Designing an antibody Fv against a LytTr domain from Arcicella

An arginine on a loop, long and positively charged, is the most distinctive residue of this site. It belongs to our target, a LytTr DNA-binding domain-containing protein from Arcicella. Every structure and every verdict here comes from computation, with no affinity ever measured.

Here is the target: MNLQPLRPAPFGNFTVKVINLLGKKYLLVPDQAKMRRVLLKDIVRLEGVRNYTLIHLTNGEVMISSRTLKVYDYVLEGADFLRIHKAHLINMKCLHRYEAEGMFAVMQNKDKISISRRKRKDFQDRIAIK

And here is the starting Fv: VH: QVQLQQSGAELSKPGASVKMSCKASGYTFDDIGIHWIKQRPGQGLEWIGYITIELGDTEYNQNFKDKATLTADKSSSTAYMELSSLTSEDSAVYYCARDSLIGLYWGQGTTLTVSS VL: DIQLTQSPSSLAVSAGDNVTMSCKSSQSVLHKSLRRNFLAWYQQKPGQSPKLLIYWASNRHSGVPDRFTGSGSGTDFTLTISRVQVEDLAIYYCHQDLSLDTFGGGTKLEIK

In silico complex, binder last:
Amino acid sequence: MNLQPLRPAPFGNFTVKVINLLGKKYLLVPDQAKMRRVLLKDIVRLEGVRNYTLIHLTNGEVMISSRTLKVYDYVLEGADFLRIHKAHLINMKCLHRYEAEGMFAVMQNKDKISISRRKRKDFQDRIAIK
Amino acid sequence: QVQLQQSGAELSKPGASVKMSCKASGYTFDDIGIHWIKQRPGQGLEWIGYITIELGDTEYNQNFKDKATLTADKSSSTAYMELSSLTSEDSAVYYCARDSLIGLYWGQGTTLTVSS
Amino acid sequence: DIQLTQSPSSLAVSAGDNVTMSCKSSQSVLHKSLRRNFLAWYQQKPGQSPKLLIYWASNRHSGVPDRFTGSGSGTDFTLTISRVQVEDLAIYYCHQDLSLDTFGGGTKLEIK
Repeated sequence: MNLQPLRPAPFGNFTVKVINLLGKKYLLVPDQAKMRRVLLKDIVRLEGVRNYTLIHLTNGEVMISSRTLKVYDYVLEGADFLRIHKAHLINMKCLHRYEAEGMFAVMQNKDKISISRRKRKDFQDRIAIK
Repeated sequence: QVQLQQSGAELSKPGASVKMSCKASGYTFDDIGIHWIKQRPGQGLEWIGYITIELGDTEYNQNFKDKATLTADKSSSTAYMELSSLTSEDSAVYYCARDSLIGLYWGQGTTLTVSS
Repeated sequence: DIQLTQSPSSLAVSAGDNVTMSCKSSQSVLHKSLRRNFLAWYQQKPGQSPKLLIYWASNRHSGVPDRFTGSGSGTDFTLTISRVQVEDLAIYYCHQDLSLDTFGGGTKLEIK
């Protein structure tokens, strides 16, 4: 009898990526049993927690993804997102202001995000262009 | 939902290397983070590092960076740990454990005995 | 690196007693955005793998009896077992996963 072993349920059936639909950019993110499309403009920032990423949305929702922040850093390369800390990737279109004395990025949702020393130059250069 | 099955007991000689496995089974839509933990006889738990099965992202305890190498094969849903330059201090039970935001879900352990 | 110190290292009690054990971290284990202490307690019975008892300092994992109570915040944490049963004979470990992973040295509970 010639039986092929069945493998367990596949990992990575859900690939994180940016897609264009009708002129709008979405991030495809696994959400429980299906992929969820999230408008890039609705993402305030992404925050790393070990091998998980918290995706903070403009409506106050926080999505939890079992992909590392490095994955999102790579996937969102070329979009207007900037890594400002080991644990923080911010949407530059959601940046409200820079607080120079404490080195904080203040987001439109009032979140106050620390900018690491290694990232300060890049951040300052980026806001000078904007 | 994800169960872990570790490879069987190992008997090794000093100076050798050993590679043990941790197979994940069950169903999930998420990448699986697998931690490795050492427990010497009568001793506590010592974290070695973790690896994600699909993407292969790793972090190591500094004390194990030159001892352990973590790899994964996403097609078989299996994580591996290789221990090099074995000494009697490497004799222990080695657990793999699945990561979650609330904690760890442990495999059954693999016993390694290093003797001359 | 966050270090965890458990005390006592061992204790022996009679069935029906209440016991308390301590876990102290060298740094806060509070995750600011989730507003959760990333501190867990594990039970390891003789010859078995550790099992999750308490997560986020005070939440009982599914199936854990309500006689197990976790408490504390920041750097000081406590596991309390009321009306200890014979099957509670185990080593109890605290664990933090805010910054990498660290285990406490364990508290061995023996039942007379």

Binder residues carry H: for the heavy chain or L: for the light, and target residues have no prefix. Numbering runs sequentially along each chain. Our arginine is Arg50, next to Asn51. Nearby strands present Arg45, Glu47, Val49, Tyr52, Leu54 and Ile64, and a loop from Ser66 to Thr68 leads into a helix. Each trial is compared with the baseline, the best design so far.

Trial 1. We begin with H:Y50T in CDR-H2, where the tyrosine rests against Asn51. In the presence of this swap, predicted binding appears unaffected. The threonine makes no lasting contact, and the pose shifts. H:Thr52 and H:Asp57 lose their contacts, while the H:Leu101 backbone and L:Phe38 engage Arg50. Gains and losses probably cancel, and the baseline stands.

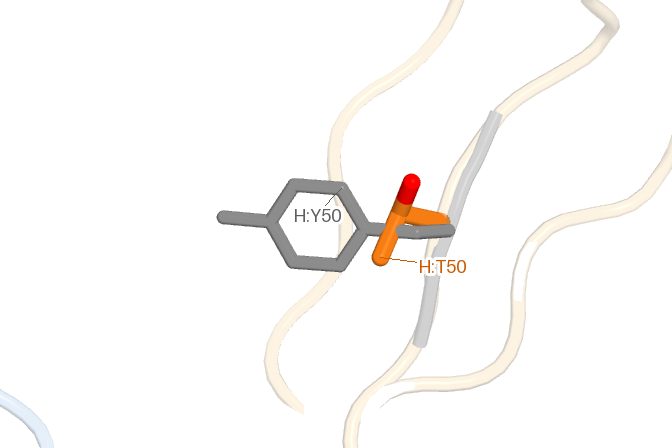
H:Y50T, with no target residue near enough to draw; close-ups show the old side chain in gray, the new in orange and target residues in blue. These views use one predicted model apiece and draw its polar contacts as dashes; the discussion ignores those that don't recur across predictions.

Trial 2. Next comes L:S33L in CDR-L1, whose serine hydrogen-bonds to Glu47. This variant, scored against the target, shows a large loss in predicted affinity. The model cannot place the binder reliably, so there are no new contacts to read. Leucine is bigger and has no hydroxyl, which plausibly makes it a poor neighbor for a carboxylate. We keep the serine.

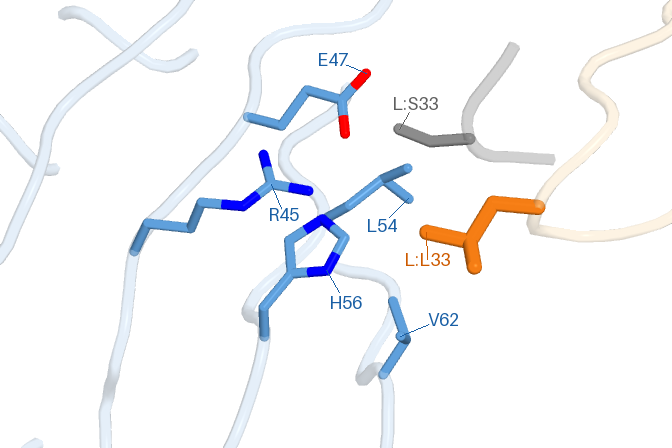
L:S33L with Arg45, Glu47, Leu54 and His56.

Trial 3. L:S33R gives that same partner of Glu47 a positive charge. Following this swap, the binder is predicted to bind far more weakly, again without a trustworthy pose. Arginine could in principle pair with Glu47, but it may be too long for the space, and the target's own Arg45 is close by. The baseline is unchanged.

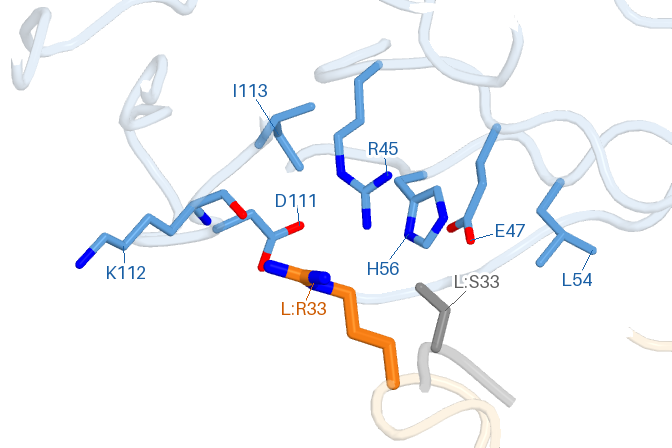
L:S33R with Arg45, Glu47, His56 and Asp111.

Trial 4. H:E54Y replaces a CDR-H2 glutamate that lies against Gly12 and hydrogen-bonds to its backbone. With the tyrosine present, modelled binding appears diminished. No dependable pose emerges, so I can only suggest that a bulky ring fits poorly beside this target loop. The glutamate stays.

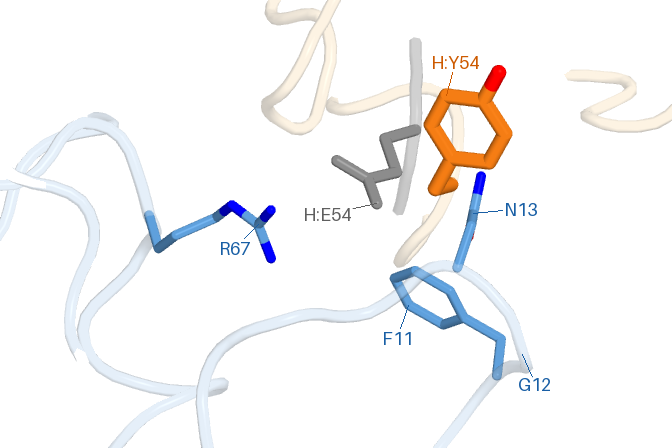
H:E54Y with Phe11, Gly12, Asn13 and Arg67.

Trial 5. H:T52V, also in CDR-H2, trades a hydroxyl for a methyl group on a residue that leans on Asn51. The variant shows a gain in computed affinity. Valine itself only grazes Asn51 and Thr68, but its neighbors rearrange. H:Asp31 now hydrogen-bonds to both the side chain and backbone of Thr68, H:Leu55 settles against that residue, and H:Asp57 gives up its bond there. The benefit seems indirect, through a better fit around Thr68. This becomes the baseline.

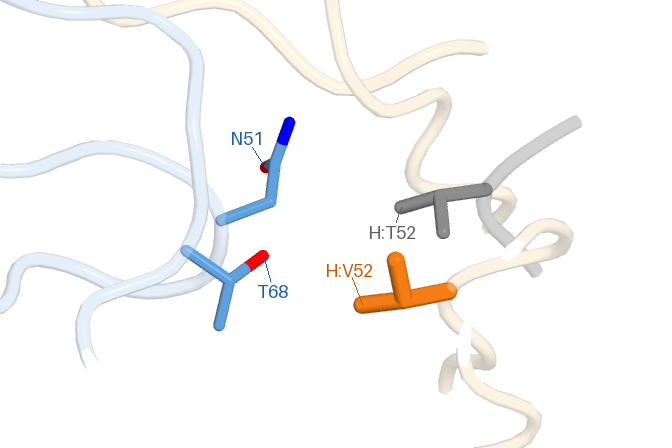
H:T52V with Asn51 and Thr68.

Trial 6. With L:S33K we return to the serine, which in this baseline hydrogen-bonds to both Arg45 and Glu47. Following the swap, predicted binding is much weaker, and the placement is too uncertain to interpret. Leucine, arginine and lysine all outgrow serine and lack its hydroxyl, which can both donate and accept. That small polar group is probably what this pair of opposite charges needs, and we retain it.

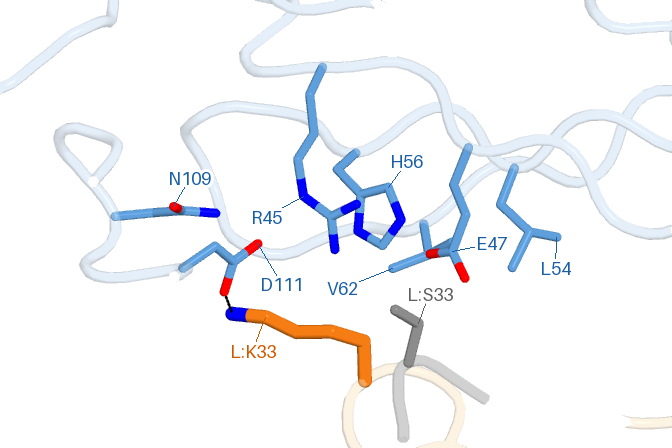
L:S33K with Arg45, Glu47, Leu54 and His56.

Trial 7. Now we take H:Y50A and H:L101P together. The tyrosine currently lies along Arg50, and the CDR-H3 leucine nestles against Val49, Tyr52 and Ile64. In the presence of both swaps, predicted binding appears greatly diminished, with no reliable pose. Proline could lose hydrophobic contact and distort the loop. The earlier tolerance of threonine at H:50 makes me suspect the proline, but this pair cannot separate the causes. Neither is kept.

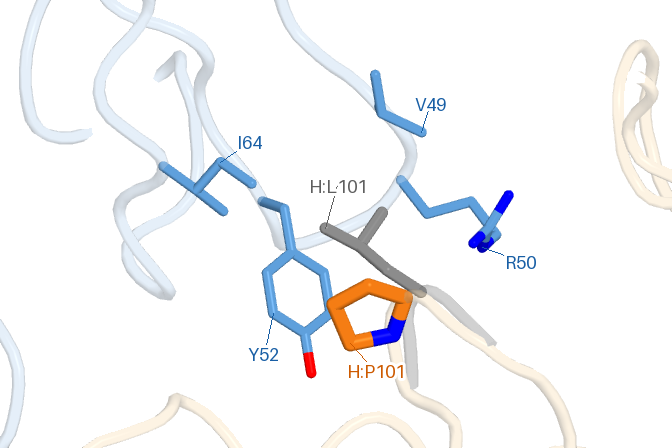
H:L101P on the baseline pose, with Val49, Arg50, Tyr52 and Ile64.

Trial 8. H:H35A shortens a CDR-H1 histidine that just brushes Arg50. Scored against the target, the variant shows essentially no change in predicted affinity. Alanine makes no persistent contact, so the histidine's light touch was probably worth little. The baseline stands.

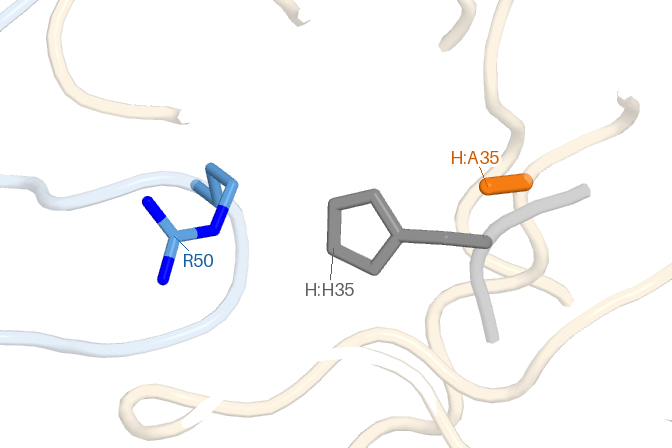
H:H35A with Arg50.

Trial 9. H:F29N puts a small amide in place of a CDR-H1 ring that sits against Phe14 and Ala33. Following this swap, the binder is expected to bind more strongly. The asparagine skims Arg7, Pro10, Gly12, Asn13, Phe14 and Arg67 without gripping any of them. Those contacts do not explain the gain, though shedding the ring may let the loop settle more comfortably. We carry it forward.

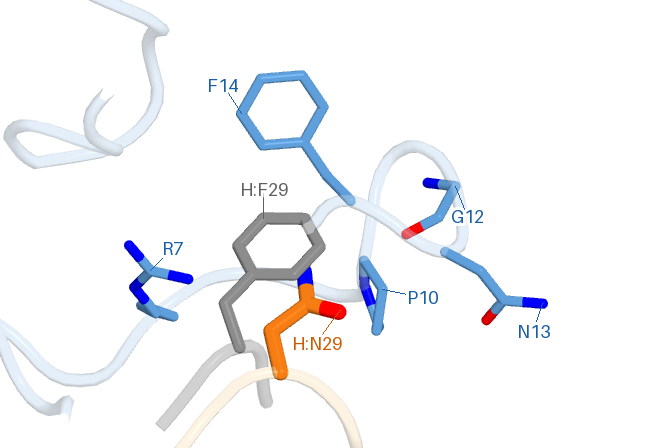
H:F29N with Arg7, Pro10, Gly12, Asn13 and Phe14.

Trial 10. Next door, H:D30E lengthens an aspartate that touches Ser66 and hydrogen-bonds to it. With glutamate present, modelled binding appears unaffected. The side chain still meets Ser66 but loses the hydrogen bond, which suggests that this bond is dispensable. The baseline keeps its aspartate.

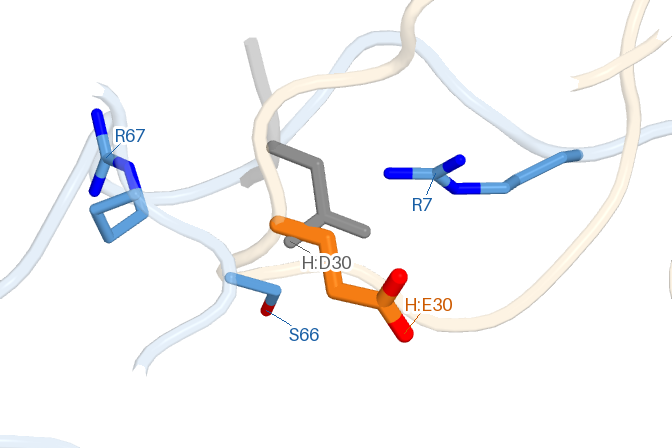
H:D30E with Arg7, Ser66 and Arg67.

Trial 11. Here H:N29G joins H:D30E, altering both the asparagine that skims the Gly12 loop and the aspartate bonded to Ser66. The double variant shows no real change in computed affinity. Glycine has only faint contact with Phe14 and Arg67, while glutamate rests on Pro8 and Ser66. Since glycine serves about as well, the earlier gain at H:29 probably owes more to removing phenylalanine than to adding an amide. We adopt neither swap.

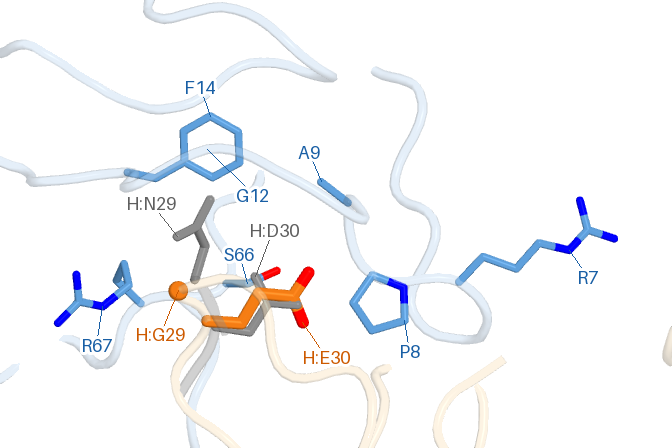
H:N29G and H:D30E with Pro8, Phe14, Ser66 and Arg67.

Trial 12. H:D99N neutralizes a CDR-H3 aspartate that lies against Arg50 and forms a salt bridge with it. Following this swap, predicted binding is stronger. The asparagine stays against Arg50 and hydrogen-bonds to Asn51, and the pose shifts. Arg50 now makes salt bridges with H:Glu59 and L:Asp101, and bonds to the backbone of L:Leu100 instead of those of H:Ser100 and L:Asp97. Giving up the original salt bridge apparently lets the arginine find a better set of partners. This is our new baseline.

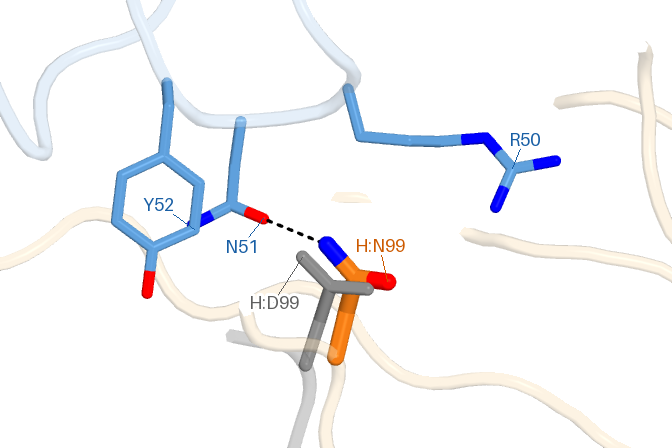
H:D99N with Arg50, Asn51 and Tyr52.

Trial 13. L:H31M changes a CDR-L1 histidine that hydrogen-bonds to Glu47 and sits against Val49. In the presence of methionine, predicted binding appears sharply diminished, and the model finds no convincing placement. Methionine could offer Val49 a nonpolar surface, but it cannot donate a hydrogen bond to Glu47, and that may be the cost. The histidine stays.

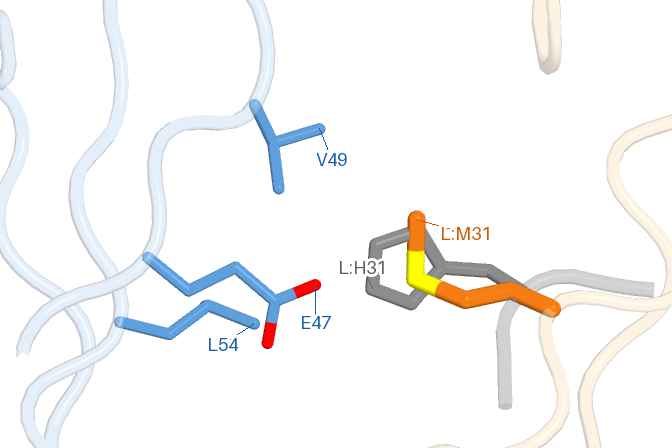
L:H31M on the baseline pose, with Glu47, Val49 and Leu54.

Trial 14. We pair H:E54Q with H:I102K in CDR-H3. Neither original residue is in regular contact with the target in this baseline. The variant shows a gain in predicted affinity. The new side chains also stay clear, and the visible change lies elsewhere, as H:Glu59 now presses against Arg50. Both swaps make the binder more positive, but the contacts offer no clear explanation, and we cannot credit either alone. Both enter the baseline.

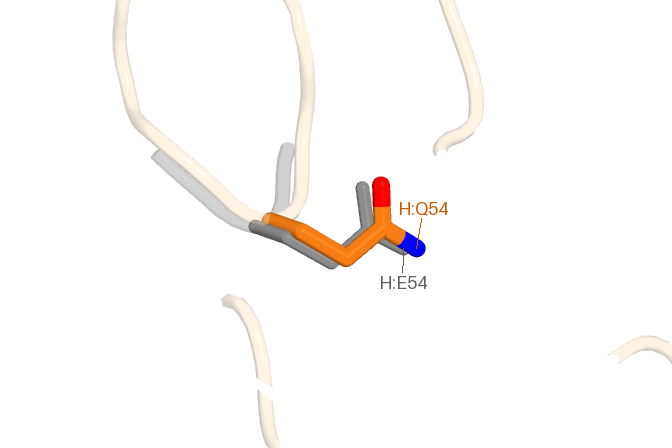
The H:E54Q swap, with no target residue near enough to draw.

Trial 15. H:L101V shortens the leucine that fits against Val49, Tyr52 and Ile64. Following this swap, the binder is predicted to bind far more weakly. The pose shifts, and valine meets Ile64, Ser65 and Ser66, leaving Val49 and Tyr52 behind. CDR-H1 gains contacts around Phe14 but loses hydrogen bonds to Ser66 and Asn51. Being hydrophobic is apparently not enough here, and leucine's reach probably holds the binder in register. We keep it.

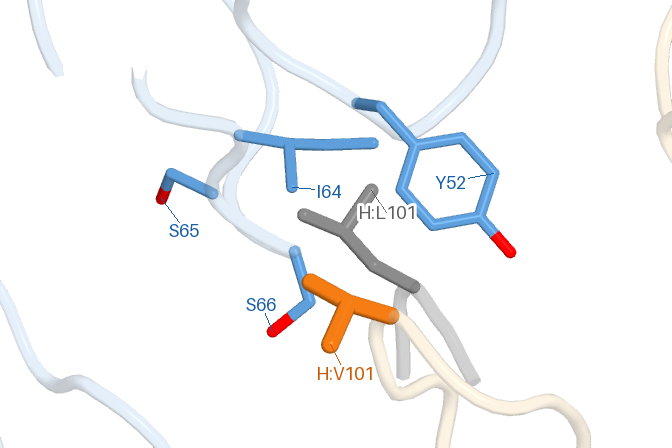
H:L101V with Tyr52, Ile64, Ser65 and Ser66.

Trial 16. H:L55Y enlarges a CDR-H2 leucine that touches Phe11, Thr68 and Val71. In the presence of tyrosine, computed binding appears unaffected. The ring lies against Thr68, Lys70 and Val71, and the residue hydrogen-bonds to Arg67, but the Phe11 contact goes. It looks like an even trade, and the baseline stands.

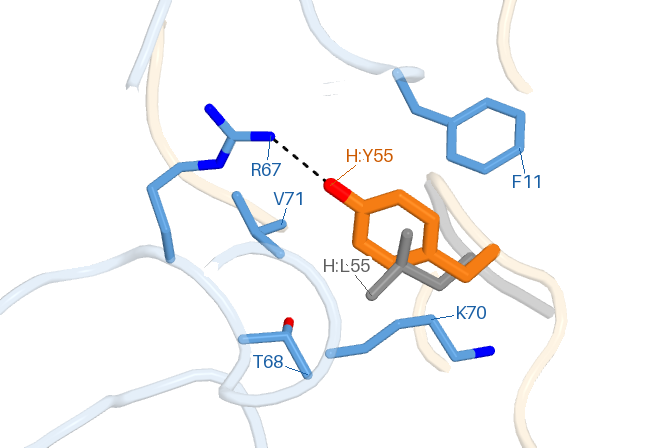
H:L55Y with Phe11, Arg67, Thr68, Lys70 and Val71.

The best design overall is therefore the one from trial 14, carrying H:F29N, H:T52V, H:E54Q, H:D99N and H:I102K. It is predicted to bind far better than the starting Fv, and its interface is modelled with confidence.

Here is its sequence: VH: QVQLQQSGAELSKPGASVKMSCKASGYTNDDIGIHWIKQRPGQGLEWIGYIVIQLGDTEYNQNFKDKATLTADKSSSTAYMELSSLTSEDSAVYYCARNSLKGLYWGQGTTLTVSS VL: DIQLTQSPSSLAVSAGDNVTMSCKSSQSVLHKSLRRNFLAWYQQKPGQSPKLLIYWASNRHSGVPDRFTGSGSGTDFTLTISRVQVEDLAIYYCHQDLSLDTFGGGTKLEIK

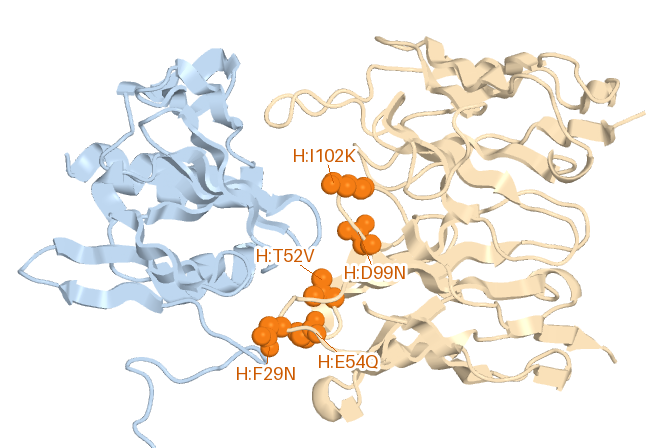
The final complex, with the target in pale blue, the binder in pale orange and side chains that differ from the start as orange spheres.

So what does this target want? The predictions favor surrounding Arg50 with the acidic H:Glu59 and L:Asp101, while a neutral amide at H:99 bonds to Asn51. They favor leucine at H:101 for the patch formed by Val49, Tyr52 and Ile64. Toward Glu47 they favor histidine at L:31 and a small hydroxyl at L:33, which also serves Arg45.

In the final model, H:Asp31 ties down the loop from Ser66 to Thr68 and H:Asp57 pairs with Lys70, though neither is varied here. Around them, the predictions favor valine at H:52, a small residue at H:29, and H:Gln54 together with H:Lys102. They leave some latitude at H:30, H:35, H:50 and H:55. What they warn against is a larger side chain at L:33, losing the hydrogen-bond donor at L:31, shortening H:Leu101, or placing a tyrosine at H:54.